The residue to look at first on this target is an isoleucine sitting side-chain-out on a β-strand, a greasy spot with a threonine and a glutamate close by. Next to it runs a loop of small alanines, and a lone aspartate on another loop adds a negative charge. The target is the bacterial sensory rhodopsin transducer, and the binder is a nanobody. Both the structures and the outcomes below were computed, not measured: each ranking reflects how a model scored the interface, and nobody knows from this whether any design really binds.

Target sequence: MTKHGAKIWYFVDGYLPEKIGSGPMEAHEALMILNPNAAAATVLLDFYFENKDPVKGIEVIVGAERVRALRLDHPGDIGDLKIPSLTQYSLRLRSDVDVVAQFGRLDTTQVNMAYYSCAGFCTSSENNEANK
Starting nanobody: QVQLQESGGGLVQAGSSLRLACAATGSVSGIHVMGWYRQAPGKQRGMVAIINIGGATAYADSVKGRFTISRDNAKNTVYLQMNSLKPEDTATYYCHAEKRNLENPDAPVPFYWGQGTQVTVSS

Structure prediction before any mutation:
């Protein structure tokens, strides 16, 4: 049985750009989740901040053999969590089945725009017992 | 084993509504995901809507805004409210369930299917 991806992913450099610019593209950040499995994926998102307690356990489901793109600038995609622009945050993804995830940012504050993409860091599930 | 029994299918006119129900019986402990798939003649079976035990949902694009999935965890029953039906929705609708093994999350996920209920939408 071939495993596809991992159950735990980290994306440490969230920083929503301001929504400015005159073109058709909107500044944003997105989390892309690929579920290549025959089973649906239940995904929990945990958001970490510099100066306040984390927000954990935001639940999302991705159907079997589907991709889902979540806009970090759209609270409805992330359990009504509102993340302010220009605020450093990090994201942990926990899934009940193996998934592949990627994170990106489109910054439109300059005419040439900037795109940032991160493959993230993933770990094998169940390598740790708590505090061992 | 889990048995899934669908009900609520039928023949309706375009623009009408239907509500499908599916009750899970048998060894229902551990059912996490329930949902609906459909298959029209000559097509592959495709996801329509799914819902997990916590209430998170996903829908096929072709049904968003028209179909609503819900579940009653106490009754192990899932529902599909289908509004504004179109002839393109004509298919056999299959109830689907998945268990999770919390003690061994790498174990294969058991899948269960109902026998299907026909929905026919005439123009």
């Amino acid at each position: 049985m071939t495993k596809h991806g991992a159950k735990i992913w980290y994306f440490v450099d969230g920083y929503l750009p301001e929504k400015i610019g005159s073109g058709p593209m909107e500044a944003h950040e997105a989390l892309m989740i690929l579920n290549p499995n025959a089973a649906a994926a239940t995904v929990l998102l945990d958001f970490y901040f510099e100066n306040k307690d984390p927000v954990k356990g935001i639940e999302v489901i991705v159907g079997a053999e589907r991709v889902r793109a979540l806009r970090l600038d759209h609270p409805g995609d992330i359990g009504d969590l509102k993340i302010p622009s220009l605020t450093q945050y990090s994201l942990r993804l926990r899934s009940d089945v193996d998934v592949v995830a990627q994170f990106g940012r489109l910054d439109t504050t300059q005419v040439n725009m900037a795109y940032y993409s991160c493959a993230g860091f993933c770990t094998s599930s169940e390598n740790n017992e708590a505090n061992k | 084993q889990v048995q899934l029994q669908e009900s609520g299918g039928g023949l309706v006119q375009a623009g009408s509504s239907l509500r499908l129900a599916c009750a899970a019986t048998g060894s229902v402990s551990g059912i996490h995901v329930m949902g609906w798939y459909r298959q029209a003649p000559g097509k592959q079976r495709g996801m329509v809507a799914i819902i997990n035990i916590g209430g998170a949902t996903a829908y096929a694009d072709s049904v968003k805004g028209r179909f609503t999935i819900s579940r009653d965890n106490a009754k192990n029953t899932v529902y599909l409210q289908m509004n504004s039906l179109k002839p393109e929705d004509t298919a056999t609708y299959y109830c689907h369930a998945e268990k999770r093994n919390l003690e061994n999350p790498d174990a294969p996920v058991p899948f269960y299917w109902g026998q299907g209920t026909q929905v026919t939408v005439s123009s």

Numbering simply counts along each chain, so it won't match the usual antibody schemes. The isoleucine is I61 of the target, its neighbors are T42 and E59, the alanines are A38, A39 and A40, and the aspartate is D96. In the starting model, the binder's V33 (CDR1) and I50, N52 and A56 (CDR2) all packed against I61. H32 and N52 hydrogen-bonded to T42, and T57 used its backbone to hydrogen-bond to R68. From CDR3, F111, V109 and E98 covered the alanines, R100 paired with D96, and D106 reached the target's K3 and K7. "The template" below means the best design so far.

The first variant carried V33M in CDR1, and it ranked far lower. V33 had packed on A40 and I61 of the target; with methionine the model found no placement it trusted, so there are no new contacts to read. Methionine is longer than valine, and the likely problem is a lack of room. The template stayed as it was.

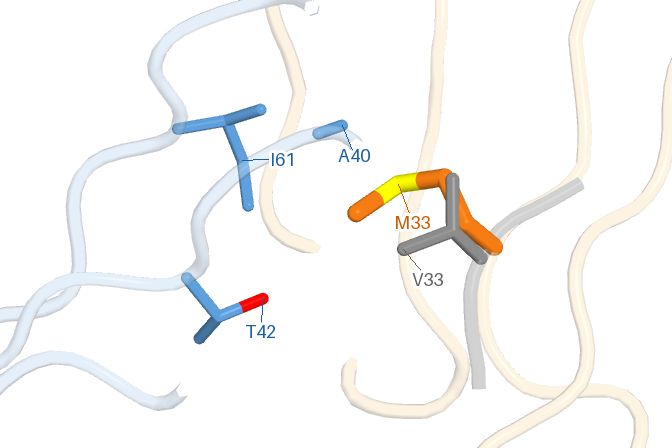
V33M in close-up, with the old side chain in gray, the new one in orange and target residues A40, T42 and I61 in blue. Dashes in these pictures mark polar contacts in a single prediction; the text counts only contacts that most of the models share.

F111W, near the end of CDR3, was predicted to impair binding severely. The phenylalanine had lain against A38 and A39, and the tryptophan variant gave no trustworthy pose. Tryptophan is bulkier still, which may be too much against that alanine loop. The mutation was dropped.

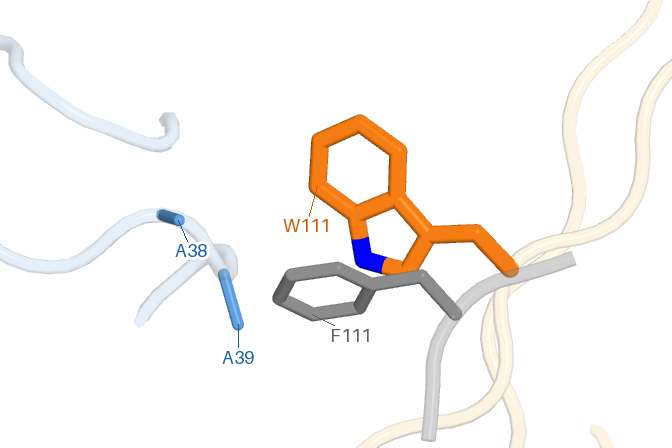
F111W beside target residues A38 and A39.

N52R in CDR2 also ranked far lower. N52 had hydrogen-bonded to T42 and packed on I61, and the arginine version left the model without a reliable docking. Arginine can hydrogen-bond too, so its much greater size is the likelier trouble. The template was kept.

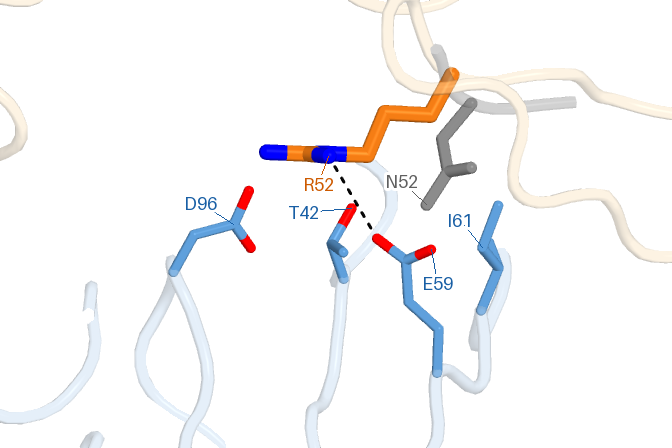
N52R with target residues T42, E59, I61 and D96.

F111L was predicted to improve binding, and it became the new template. Leucine touched the same two target residues as phenylalanine had, A38 and A39. The contact list therefore doesn't explain the gain, though a smaller greasy side chain may simply suit small alanines better.

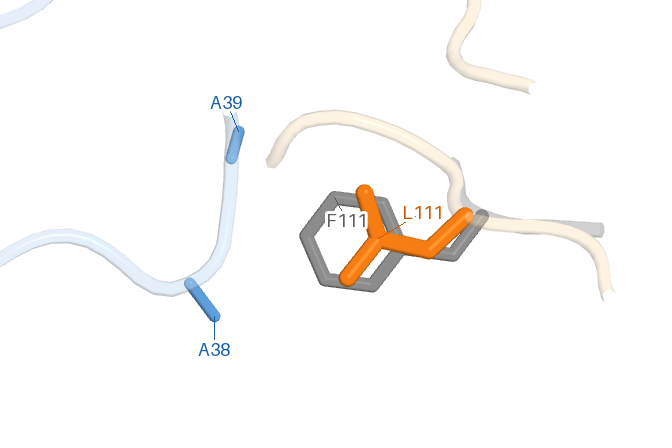
F111L beside target residues A38 and A39.

V109D, also in CDR3, was predicted to weaken binding. V109 had packed on the target's A39, while the aspartate held no lasting contact. Elsewhere, R100 lost its hydrogen bond to the A40 backbone and D106 its salt bridge to K7, although A58 picked up packing on I61. A charged side chain is probably a poor match for an alanine. V109 stayed.

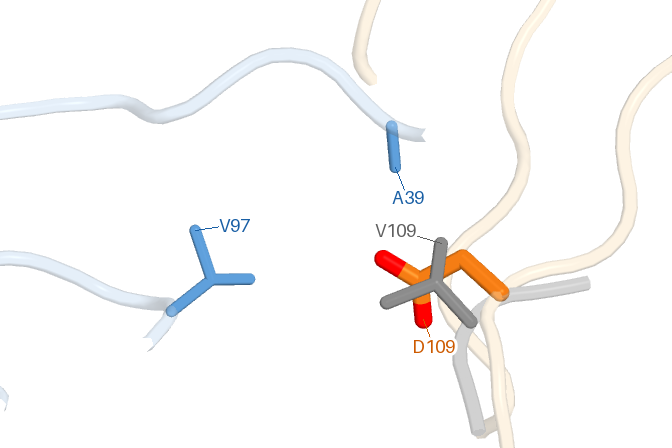
V109D with target residues A39 and V97.

E98T+L111I changed two CDR3 positions at once and ranked far lower. E98 had packed on A39 and A40, with its side chain hydrogen-bonding to the A40 backbone, and L111 had covered A38 and A39. No dependable pose came back. Threonine is shorter than glutamate and may not reach as far, but the pair was never split, so neither mutation can be blamed alone. Both were discarded.

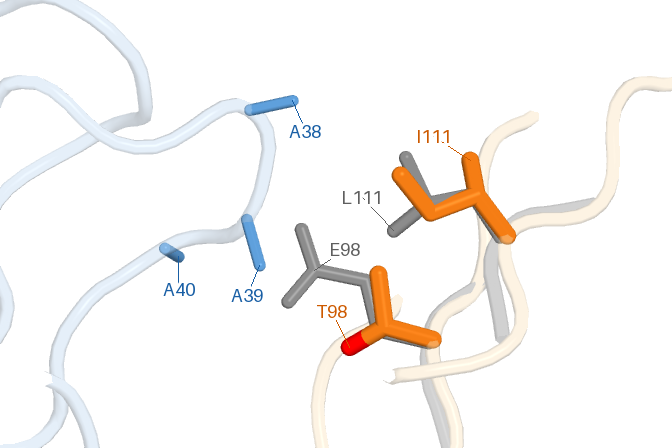
E98T and L111I laid onto the earlier design's pose, near target residues A38, A39 and A40.

I50E, in CDR2, was predicted to impair binding severely. I50 had packed its greasy side chain on I61 of the target, and the glutamate variant had no credible placement. Setting a charge against an isoleucine likely costs more than it returns. The template was unchanged.

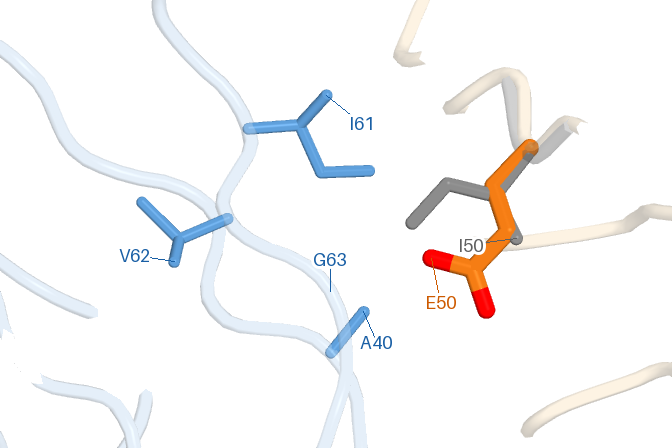
I50E laid onto the earlier design's pose, near target residues A40, I61, V62 and G63.

V33Y put a tyrosine at the CDR1 position where methionine had been tried, and it too ranked far lower. In the template V33 packed on A40; with tyrosine, the model could not settle on an interface. Tyrosine, like methionine, is larger than valine, which again points to limited space. V33 was retained.

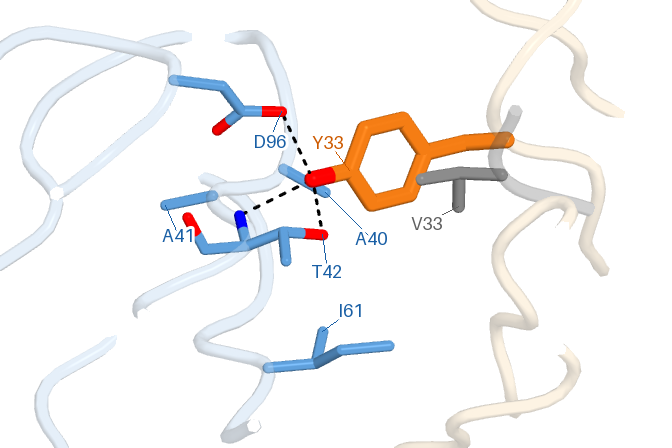
V33Y with target residues A40, A41, T42, I61 and D96.

I50H was predicted to weaken binding by a wide margin. The packing of I50 on I61 was again what stood to be lost, and again no pose could be relied on. Histidine, like glutamate, is polar, so both results fit a spot that wants a greasy side chain. I50 remained.

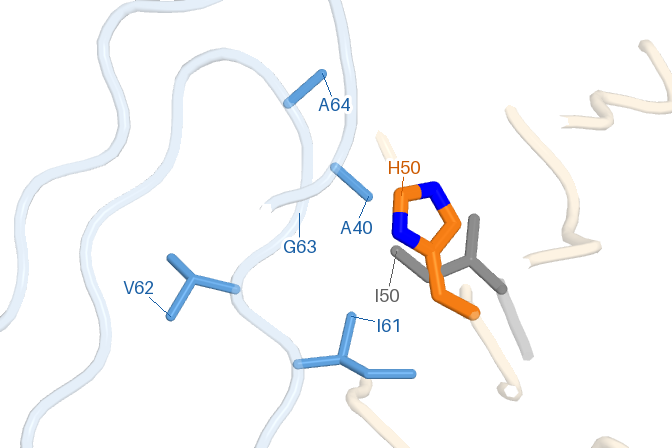
I50H with target residues A40, I61, V62, G63 and A64.

R100N, in CDR3, ranked far lower. R100 had formed a salt bridge with D96 of the target and hydrogen-bonded through its side chain to the A40 backbone. The asparagine variant yielded no usable pose. Asparagine has no charge to offer D96, a plausible reason for the drop. The arginine was kept.

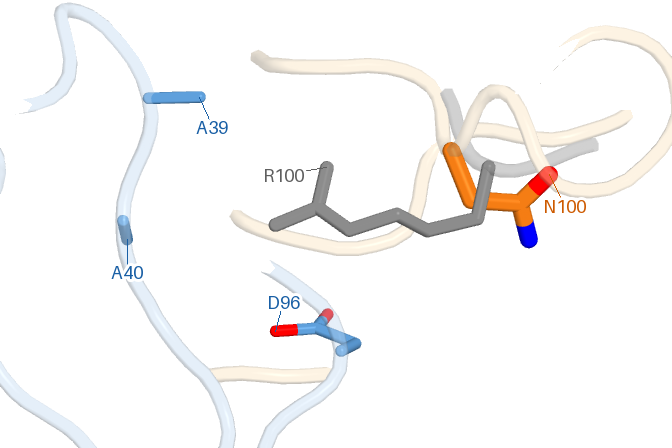
R100N with target residues A39, A40 and D96.

T57I, at the far end of CDR2, left predicted binding about level. Threonine had only grazed I61 and R68 in the template, and isoleucine did the same. With so little contact on either side, there was probably not much to win or lose. The mutation was not carried forward.

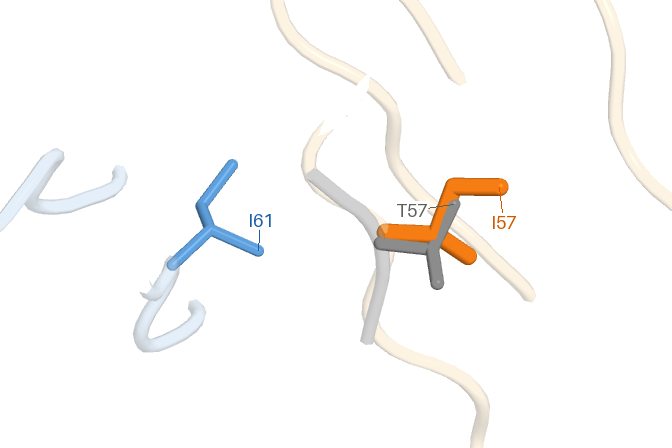
T57I beside target residue I61.

N52L was predicted to impair binding severely. In this template N52 hydrogen-bonded to both T42 and E59, and with leucine the model lost confidence in any docking. Leucine is close to asparagine in size but cannot make those hydrogen bonds, so lost polarity is the likely cause. N52 stayed.

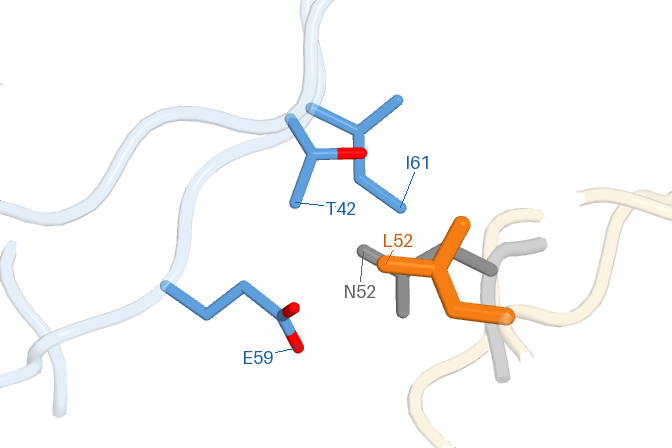
N52L with target residues T42, E59 and I61.

I53S, also in CDR2, ranked higher and became the new template, now carrying S53 and L111. Neither isoleucine nor serine held a lasting contact with the target. The one recorded change was at A56, which gained packing on V60. That doesn't really account for the gain, and the reason remains open.

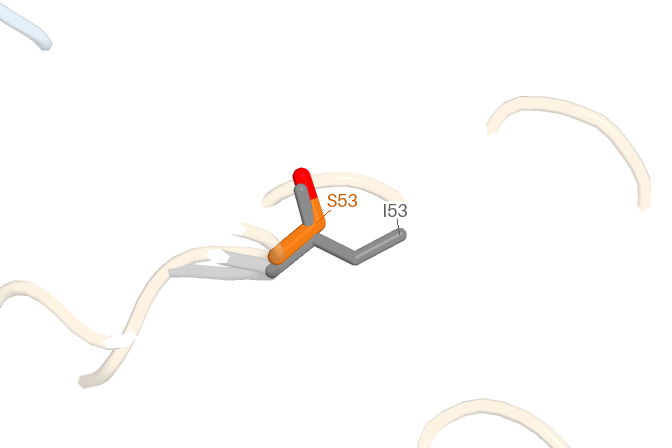
I53S, with no target residue close enough to be drawn.

H32Q+N52T, spanning CDR1 and CDR2, came out about even with the template. H32 had hydrogen-bonded to T42, whereas glutamine only brushed T42 and E59. N52 had hydrogen-bonded to T42 and packed on I61; threonine hydrogen-bonded to E59 instead and packed on T42, E59 and I61. A56 lost its packing on I61. Gains and losses may have cancelled, since both new residues were still polar. Neither was adopted.

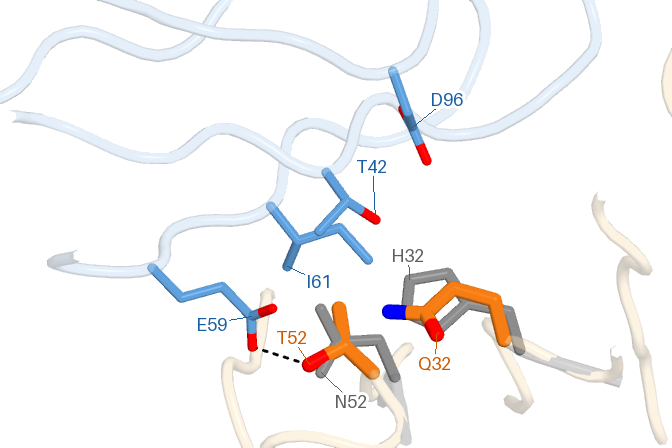
H32Q and N52T with target residues T42, E59, I61 and D96.

R100N came up again, this time on the newer template, and was predicted to weaken binding, though less drastically than before. This time there was a pose to inspect: N100 had no lasting contact, so the D96 salt bridge and the A40 backbone hydrogen bond were both gone. D106 also lost its salt bridge to K7. The missing positive charge remains the simplest explanation. R100 was kept.

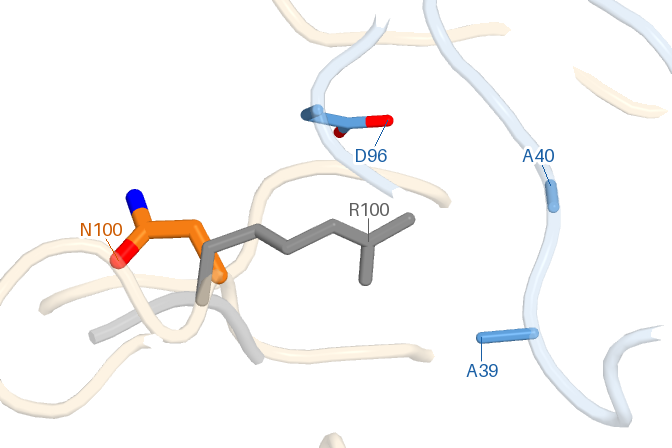
R100N on the newer template, with target residues A39, A40 and D96.

V109I+P110K, side by side in CDR3, was predicted to strengthen binding, and both mutations entered the template. I109 packed on A39 just as V109 had, and neither P110 nor K110 held a contact. D106 lost its salt bridge to K7, yet the variant still ranked higher. Isoleucine's extra greasy bulk might help, but the two mutations were not tested apart, so the credit is unassigned.

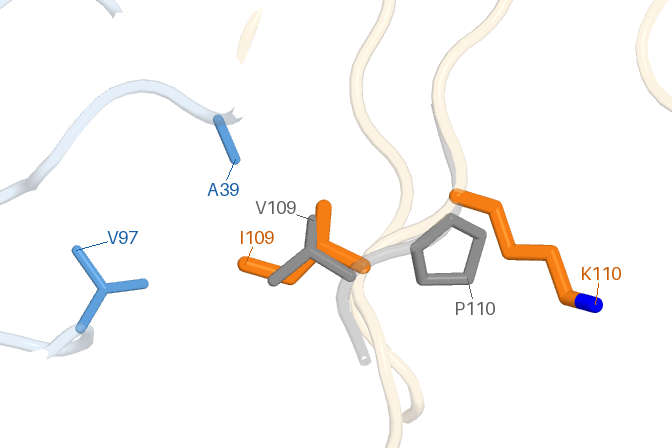
V109I and P110K with target residues A39 and V97.

That last variant is the best of the series: the starting nanobody plus I53S, V109I, P110K and F111L. It ranked far higher than the start, with moderate model confidence in its interface.

Final nanobody: QVQLQESGGGLVQAGSSLRLACAATGSVSGIHVMGWYRQAPGKQRGMVAIINSGGATAYADSVKGRFTISRDNAKNTVYLQMNSLKPEDTATYYCHAEKRNLENPDAPIKLYWGQGTQVTVSS

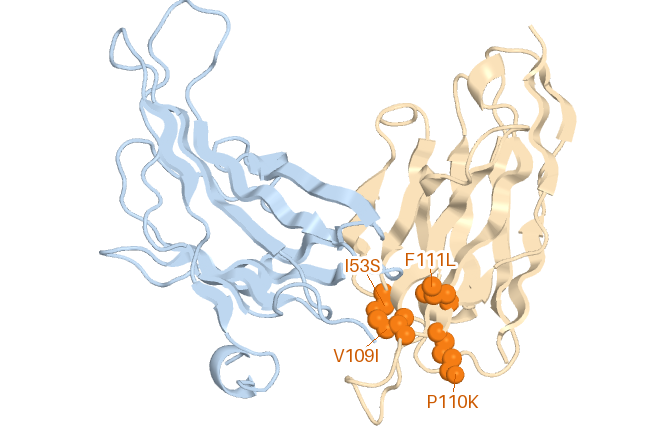
The whole final complex, with the target in pale blue, the binder in pale orange and the side chains that differ from the start as orange spheres.

So what did the predictions favor against this target? Around I61, a greasy side chain at position 50, where glutamate and histidine both failed, and a compact valine at 33, where methionine and tyrosine both did. Position 52 favored a small polar residue facing T42 and E59: arginine and leucine ranked far lower, while threonine held level, though only alongside H32Q. At position 100, arginine was favored for D96, as asparagine ranked lower on two templates. Against the alanines, leucine at 111 beat phenylalanine, and tryptophan did badly; isoleucine there was tried only together with E98T, so both that swap and the need for E98 stay uncertain. Position 109 favored a greasy residue over aspartate, with isoleucine promising but tested only beside P110K. Position 57 tolerated change, and serine at 53 helped for reasons the contacts don't show. The things to avoid were extra bulk at 33, polar or charged groups facing I61 from position 50, an acid over the alanines at 109, and losing the positive charge opposite D96.